Scientist: The target is a bacterial protein with a lipid/polyisoprenoid-binding YceI-like domain, and the binder is a 69-residue minibinder.

Target sequence: MKKCLLIVLILLCSMVYAQENYKGKISLVFNKKKIELPFNIVSLRKENNIIINARAELNKENIHQLINIQLSLKDLSTNERSIDVSKSFLFEMRNRMSKQQYGNILLLSLDRNTNKSNIRYSEKGYRWKIASFNLSMGLTEISFVENRLIIKGKFNIEAWSEESKEPFKPVVEIKNGKFEIII

Starting binder: VNLSEPMFDALEAYYEEGTPKSGKMQVRDDDFELVDATVTATVVDNVLRVEARIDGSDEVFVEEERLPD

Predicted starting complex, target first:
């Protein structure tokens, strides 16, 4: 037996193992800057509702980027072409690009139980007072593939502040928000 | 239990006042419901640590965030 055969087998096993660990990703354009991160941790919990959590985190040298998503769904049985927006949605983003600066912190929640929504935004340590915001969010896919649950969605977020010197321009702009969660 | 809200409160207080916020707060439980919790936020070695204990439970949940130098 040649050592080359063993090396090939090890590489093939590593490729299969790596594929099994993929949990999906999230991408968006935050104030004209593209962010794309793989999810590190995903989970599903089923009680009265189905709660899905997904966390994407990059932490290197001077950079920390973190995105958390929580979805509350009534159930998983929906039409392929039309999926009602979940009963609740939480989106958190932390983005720090320097060890010497405070990062940006965005937290948005839509709570079906209280029929309320909230957005909080701090830009490099400055807390913006948000006057209004607009959230567009929808699920585009819920499917089961090879014993794994795949959930895809799209979202956009815009928020305005009375403190802004340019009141027509949002202080928060998230465009082309897309996520794929594989559990 | 989701710690996003108490983490935001602690980070915001740290940015504005130099100390993280601790105390009674509401957190999201595993059913996406707001419940009362006791939150402890501390800073050690440039790491903000938020601990939350749901009132009436002995479970503790932890989230951490690295802070600027």
């Amino acid at each position: 037996m040649k050592k080359c055969l063993l090396i090939v087998l090890i590489l093939l096993c590593s490729m299969v193992y790596a594929q099994e660990n993929y949990k999906g990703k999230i991408s968006l354009v935050f104030n004209k800057k593209k962010i794309e991160l793989p999810f590190n941790i995903v989970s599903l919990r089923k009680e009265n509702n189905i709660i899905i959590n997904a966390r994407a985190e990059l932490n290197k040298e001077n950079i920390h980027q973190l995105i958390n998503i929580q979805l509350s769904l009534k159930d998983l049985s929906t039409n392929e072409r039309s999926i009602d927006v979940s009963k609740s949605f939480l989106f958190e983003m932390r983005n720090r690009m320097s060890k010497q600066q405070y990062g940006n912190i965005l937290l948005l929640s839509l709570d079906r139980n209280t029929n309320k929504s909230n957005i909080r935004y701090s830009e490099k340590g400055y807390r913006w007072k948000i006057a209004s915001f607009n959230l567009s969010m929808g699920l585009t896919e819920i499917s089961f593939v090879e014993n794994r649950l795949i959930i895809k969605g799209k979202f956009n977020i815009e928020a305005w502040s009375e403190e802004s010197k340019e009141p027509f321009k949002p202080v928060v702009e998230i465009k082309n928000g897309k996520f794929e969660i594989i559990i | 239990v989701n710690l996003s809200e108490p983490m935001f409160d602690a980070l915001e207080a740290y940015y504005e006042e130099g100390t993280p916020k601790s105390g009674k707060m509401q957190v999201r439980d595993d059913d996406f419901e707001l419940v009362d919790a006791t939150v402890t936020a501390t800073v050690v070695d440039n790491v903000l640590r938020v601990e939350a204990r749901i009132d009436g439970s002995d479970e503790v949940f932890v989230e951490e965030e690295r802070l600027p130098d």

What is the site like?

Colleague: It is mostly strands, with some adjoining loops. Hydrophobic target residues such as L90, I105 and L107 lie among arginines, including R45, R55, R94, R120 and R127. All structures and outcomes here are computed, and none of these binders has been made or measured.

Scientist: With the starting binder as the reference, the first design is V35L/E63F. Strand residue V35 has no steady target contact, while E63, on the fourth strand, forms salt bridges with target R55 and R94. What happens?

Colleague: The pair is predicted to be deleterious, so the reference stays. L35 finds no lasting contact either, and F63 only grazes R55. Losing the salt bridges is the likely cost, though the replacements are not separated.

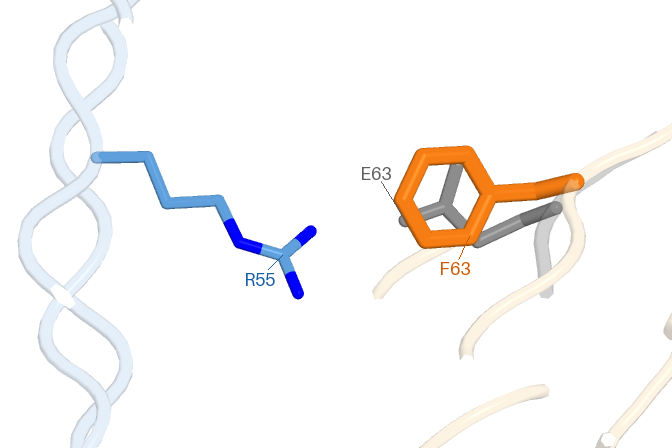
E63F near target R55, with the old side chain gray, the new one orange and target residues blue. These views use one predicted model apiece and draw its polar contacts as dashes; only those that persist from model to model count as bonds in the text.

Scientist: What about D30W/L67V? Both sit in loops. D30 packs against target R45 and pairs with its charge, and L67 has no persistent contact.

Colleague: This design is predicted to be beneficial and becomes the reference. W30 rests against target R45, I51 and Q70, while V67 just brushes target K99. The broad indole ring may more than repay the lost salt bridge, but V67 could contribute too.

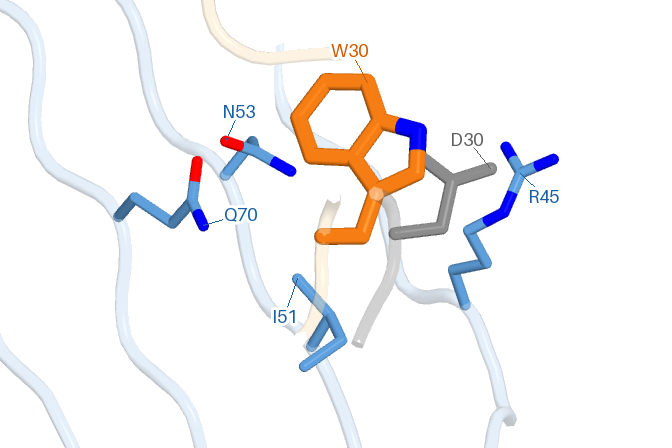
D30W with target R45, I51, N53 and Q70.

Scientist: And E63W alone, replacing the glutamate that bridges target R55 and R94?

Colleague: It is predicted to be strongly deleterious and is dropped. The binder has no reliable modelled placement, so there are no new contacts to read. Like phenylalanine, tryptophan lacks the negative charge that presumably suits those arginines.

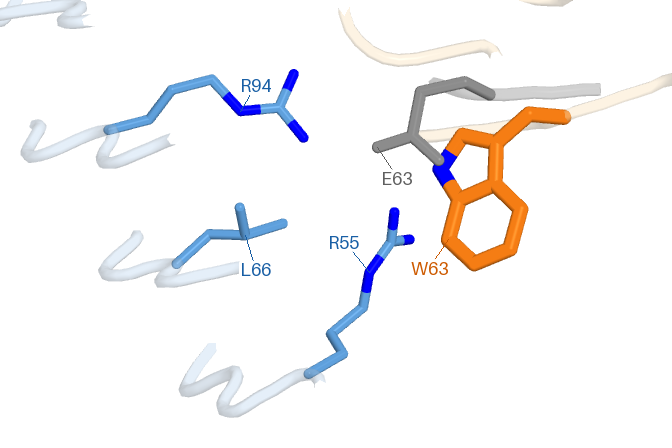
E63W with target R55, L66 and R94.

Scientist: D9E/E12D changes the first helix. D9 forms a salt bridge with target R120, and E12 with both R120 and R127. How does it fare?

Colleague: The exchange is predicted to be beneficial, giving a new reference. The longer E9 reaches both arginines. The shorter D12 keeps the bridge to R127 and hydrogen-bonds to target S122. The acids seem better matched in length to their partners, although neither can be credited alone.

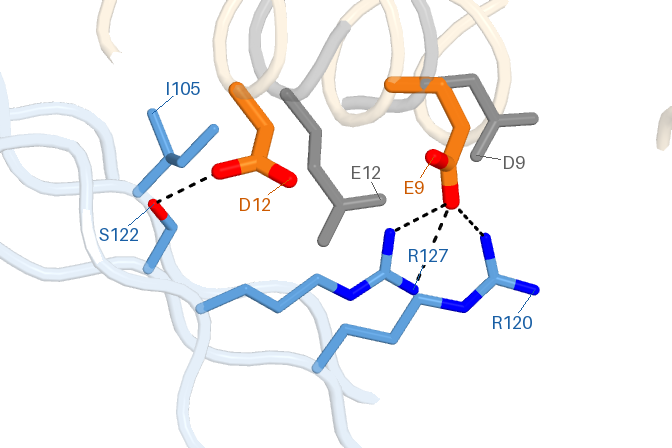
D9E and E12D with target I105, R120, S122 and R127.

Scientist: Further along that helix, E16 now only skims target G125. What does E16R do?

Colleague: It is predicted to be neutral, and E16 stays. R16 makes glancing contact with target G125 and R127, probably too little for its charge to matter.

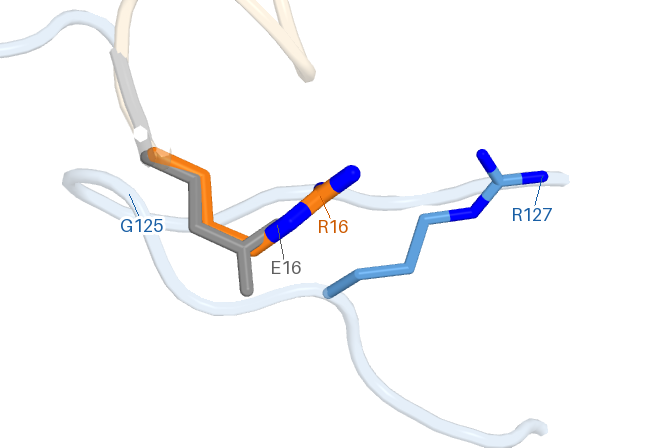
E16R with target G125 and R127.

Scientist: Take E5W/E16L. Helix residue E5 lies against target L107 and forms a salt bridge with R120, while E16 hardly reaches G125.

Colleague: Together they are predicted to be highly deleterious, and neither is kept. W5 packs against target L107, N118 and R120, and L16 against G125. That packing may not make up for the lost salt bridge. Binder N2, M7 and Y15 also lose contacts, so the cause is uncertain.

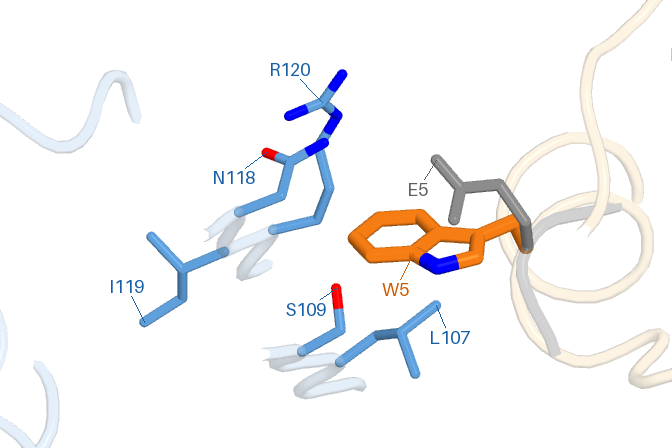
E5W with target L107, S109, N118, I119 and R120.

Scientist: On the second strand, F32 contacts target S72, S88, L90 and D111. What comes of F32M?

Colleague: Methionine is predicted to be beneficial, and the reference now carries it. M32 keeps S72 and S88, leaves L90 and D111, and reaches target I51, Q70, L71 and F89. A flexible, nonpolar chain probably follows this surface better than a rigid ring.

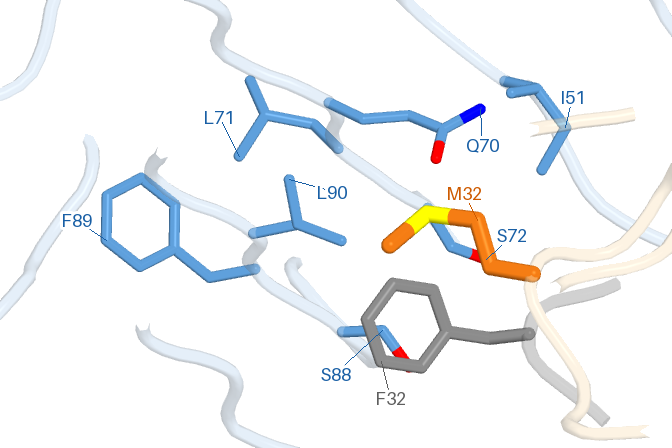
F32M with target I51, Q70, L71, S72, S88, F89 and L90.

Scientist: How about D12E/M32N? D12 engages target S122 and R127, and M32 fills the patch you just described.

Colleague: That combination is predicted to be strongly deleterious, leaving the reference unchanged. E12 retains the salt bridge but loses the hydrogen bond to S122. N32 trades its predecessor's packing for a hydrogen bond to target S88. Asparagine is plausibly too short and polar here, though E12 may share the blame.

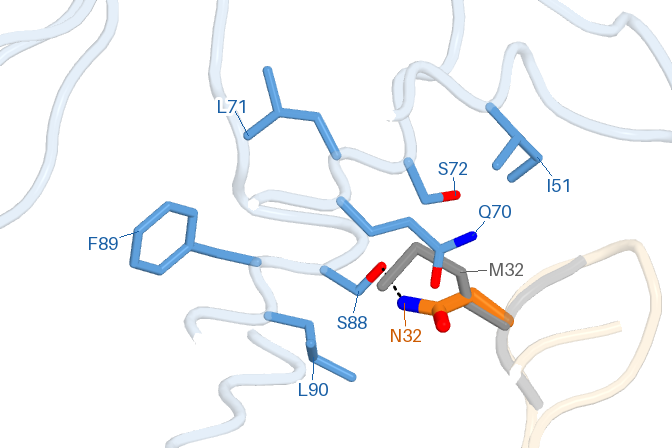
M32N with target I51, Q70, L71, S72, S88, F89 and L90.

Scientist: In F8L/M32N, the same methionine changes along with helix residue F8, which touches target I105, L107, R120, Y121, S122 and R127. What is the result?

Colleague: This too is predicted to be very deleterious and is set aside. The binder shifts, with L8 touching only target I105 and R120, and N32 only Q70. Shrinking both side chains probably removes much of the packing, but their shares cannot be told apart.

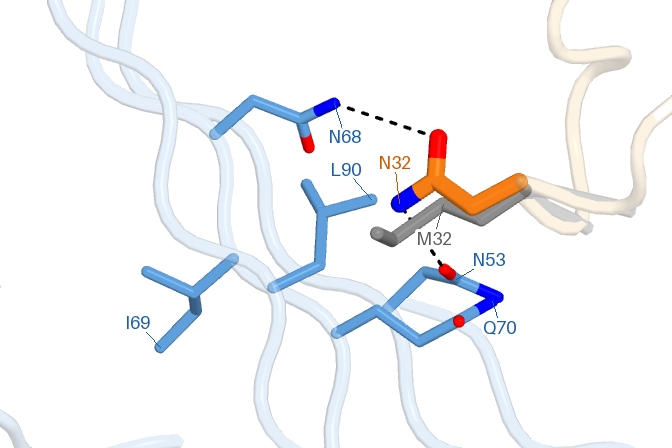
M32N with target N53, N68, I69, Q70 and L90.

Scientist: Helix residue M7 leans on target R94. What about M7Y?

Colleague: On its own, tyrosine is predicted to be severely deleterious, so M7 remains. Y7 has no stable target contact, and binder S4, D12 and Y15 each lose some packing. The bulkier ring may disturb how the whole helix sits.

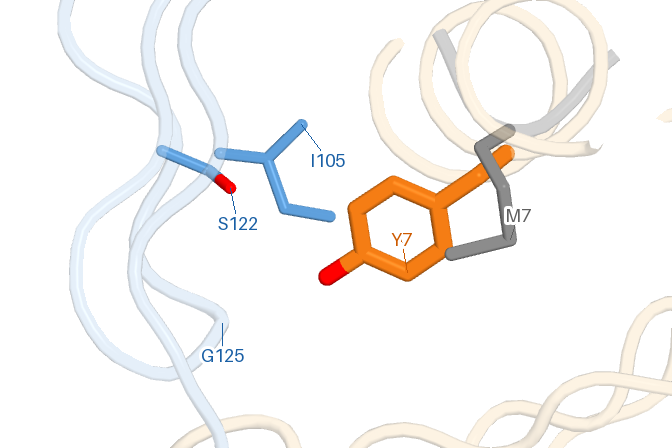
M7Y with target I105, S122 and G125.

Scientist: Now R28P/W30D. On the first strand, R28 packs against target L90 and hydrogen-bonds to S109. W30 currently lies against target R45 and E47, with a backbone hydrogen bond to R45.

Colleague: The design is predicted to be strongly deleterious and is not adopted. P28 loses hold of the target. D30 regains the R45 salt bridge and touches I51, but sits near the like charge of E47. That repulsion could hurt, as could proline, which lacks the backbone NH used in strand pairing.

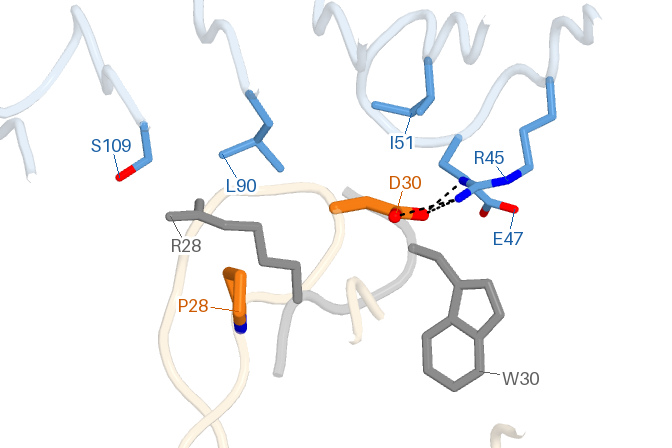
R28P and W30D with target R45, E47, I51, L90 and S109.

Scientist: What does D12Q do, given that D12 hydrogen-bonds to target S122 and forms a salt bridge with R127?

Colleague: The effect is predicted to be neutral, and the reference keeps D12. Q12 still bonds to S122 and packs against R127, and it adds a hydrogen bond to the backbone of target G125. That may offset the lost salt bridge, suggesting that charge is dispensable here.

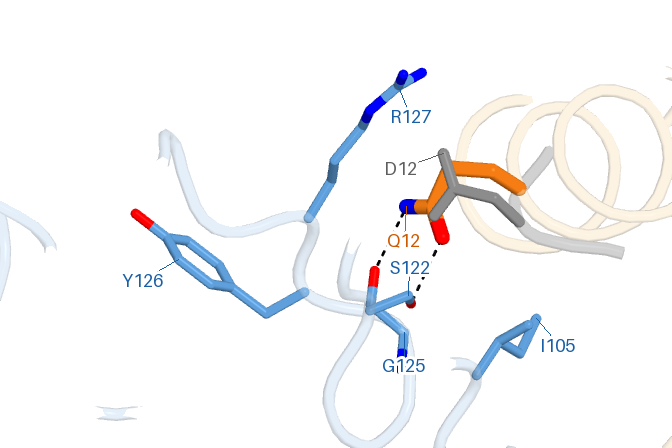
D12Q with target I105, S122, G125, Y126 and R127.

Scientist: Consider E9K/P68N. E9 pairs with target R120 and R127, and loop residue P68 rests on target R96, Q100 and Q101.

Colleague: These replacements are predicted to be highly deleterious and are discarded. No dependable binding arrangement emerges. Lysine facing two arginines is a plausible cause, but the loss of proline's packing and rigidity may also count.

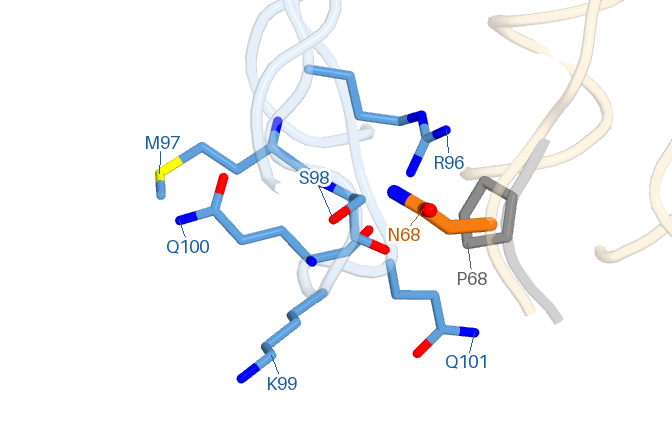
P68N with target R96, M97, S98, K99, Q100 and Q101.

Scientist: And F8Y/E63L? F8 spans the target surface from I105 and L107 to R127, and E63 bridges R55 and R94.

Colleague: The reference stands, since this pair is predicted to be strongly deleterious. The binder's position is too uncertain to assign contacts. Removing the acid at 63 fits the earlier losses there, so this says little about tyrosine's added hydroxyl.

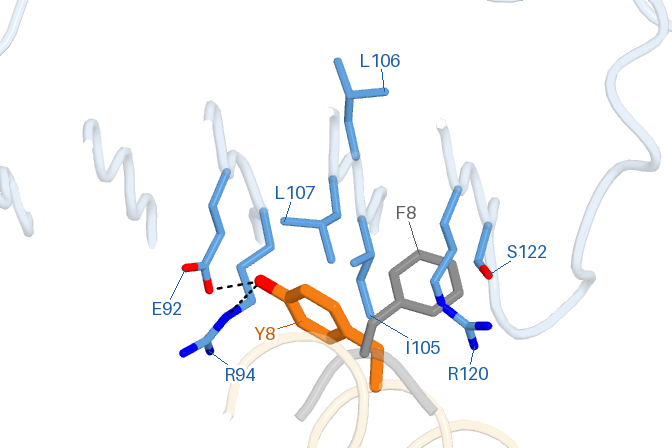
F8Y with target E92, R94, I105, L106, L107, R120 and S122.

Scientist: What about E16K, at the helix position that scarcely meets target G125?

Colleague: Lysine is predicted to be neutral and is not carried forward. K16 likewise just grazes G125, consistent with a position at the edge of the interface.

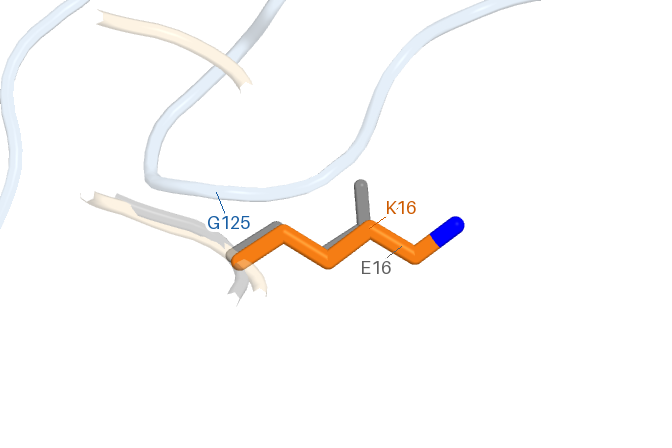
E16K with target G125.

Scientist: Which design is best overall?

Colleague: The one carrying D9E/E12D/D30W/F32M/L67V. It is predicted to bind far better than the starting binder, with a confidently modelled interface.

Its sequence is: VNLSEPMFEALDAYYEEGTPKSGKMQVRDWDMELVDATVTATVVDNVLRVEARIDGSDEVFVEEERVPD

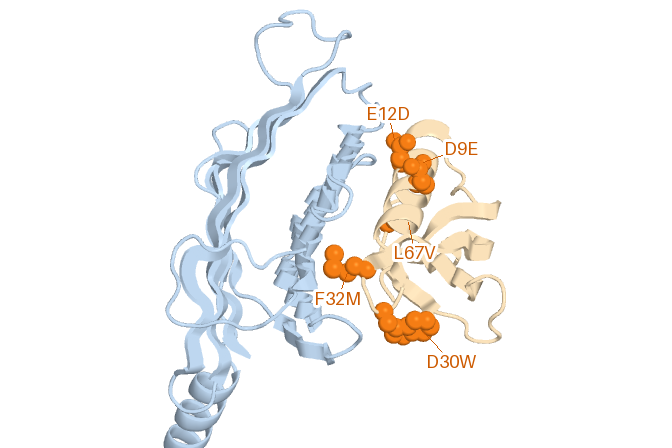
The final complex, with the target pale blue, the binder pale orange and the side chains that differ from the start as orange spheres.

Scientist: So what does this target want from a binder?

Colleague: The predictions favor acids facing its arginines, combined with well-fitted nonpolar packing. The binder's E63 pairs with target R55 and R94, and its E9 with R120 and R127. Position 12 takes aspartate or glutamine, both able to hydrogen-bond to target S122.

For packing, they favor the binder's F8 over target I105 and L107, M7 against R94, W30 beside R45, and flexible M32 across the patch around I51, Q70 and F89. Binder E5, R28 and P68 also seem worth keeping, although the evidence for them, as for F8, E9 and W30, comes from paired replacements. Position 16 tolerates either charge.

They weigh against an uncharged hydrophobic residue at 63 and tyrosine at 7. With less certainty, they also disfavor lysine at 9, asparagine at 32, tryptophan at 5 and proline in the strand at 28.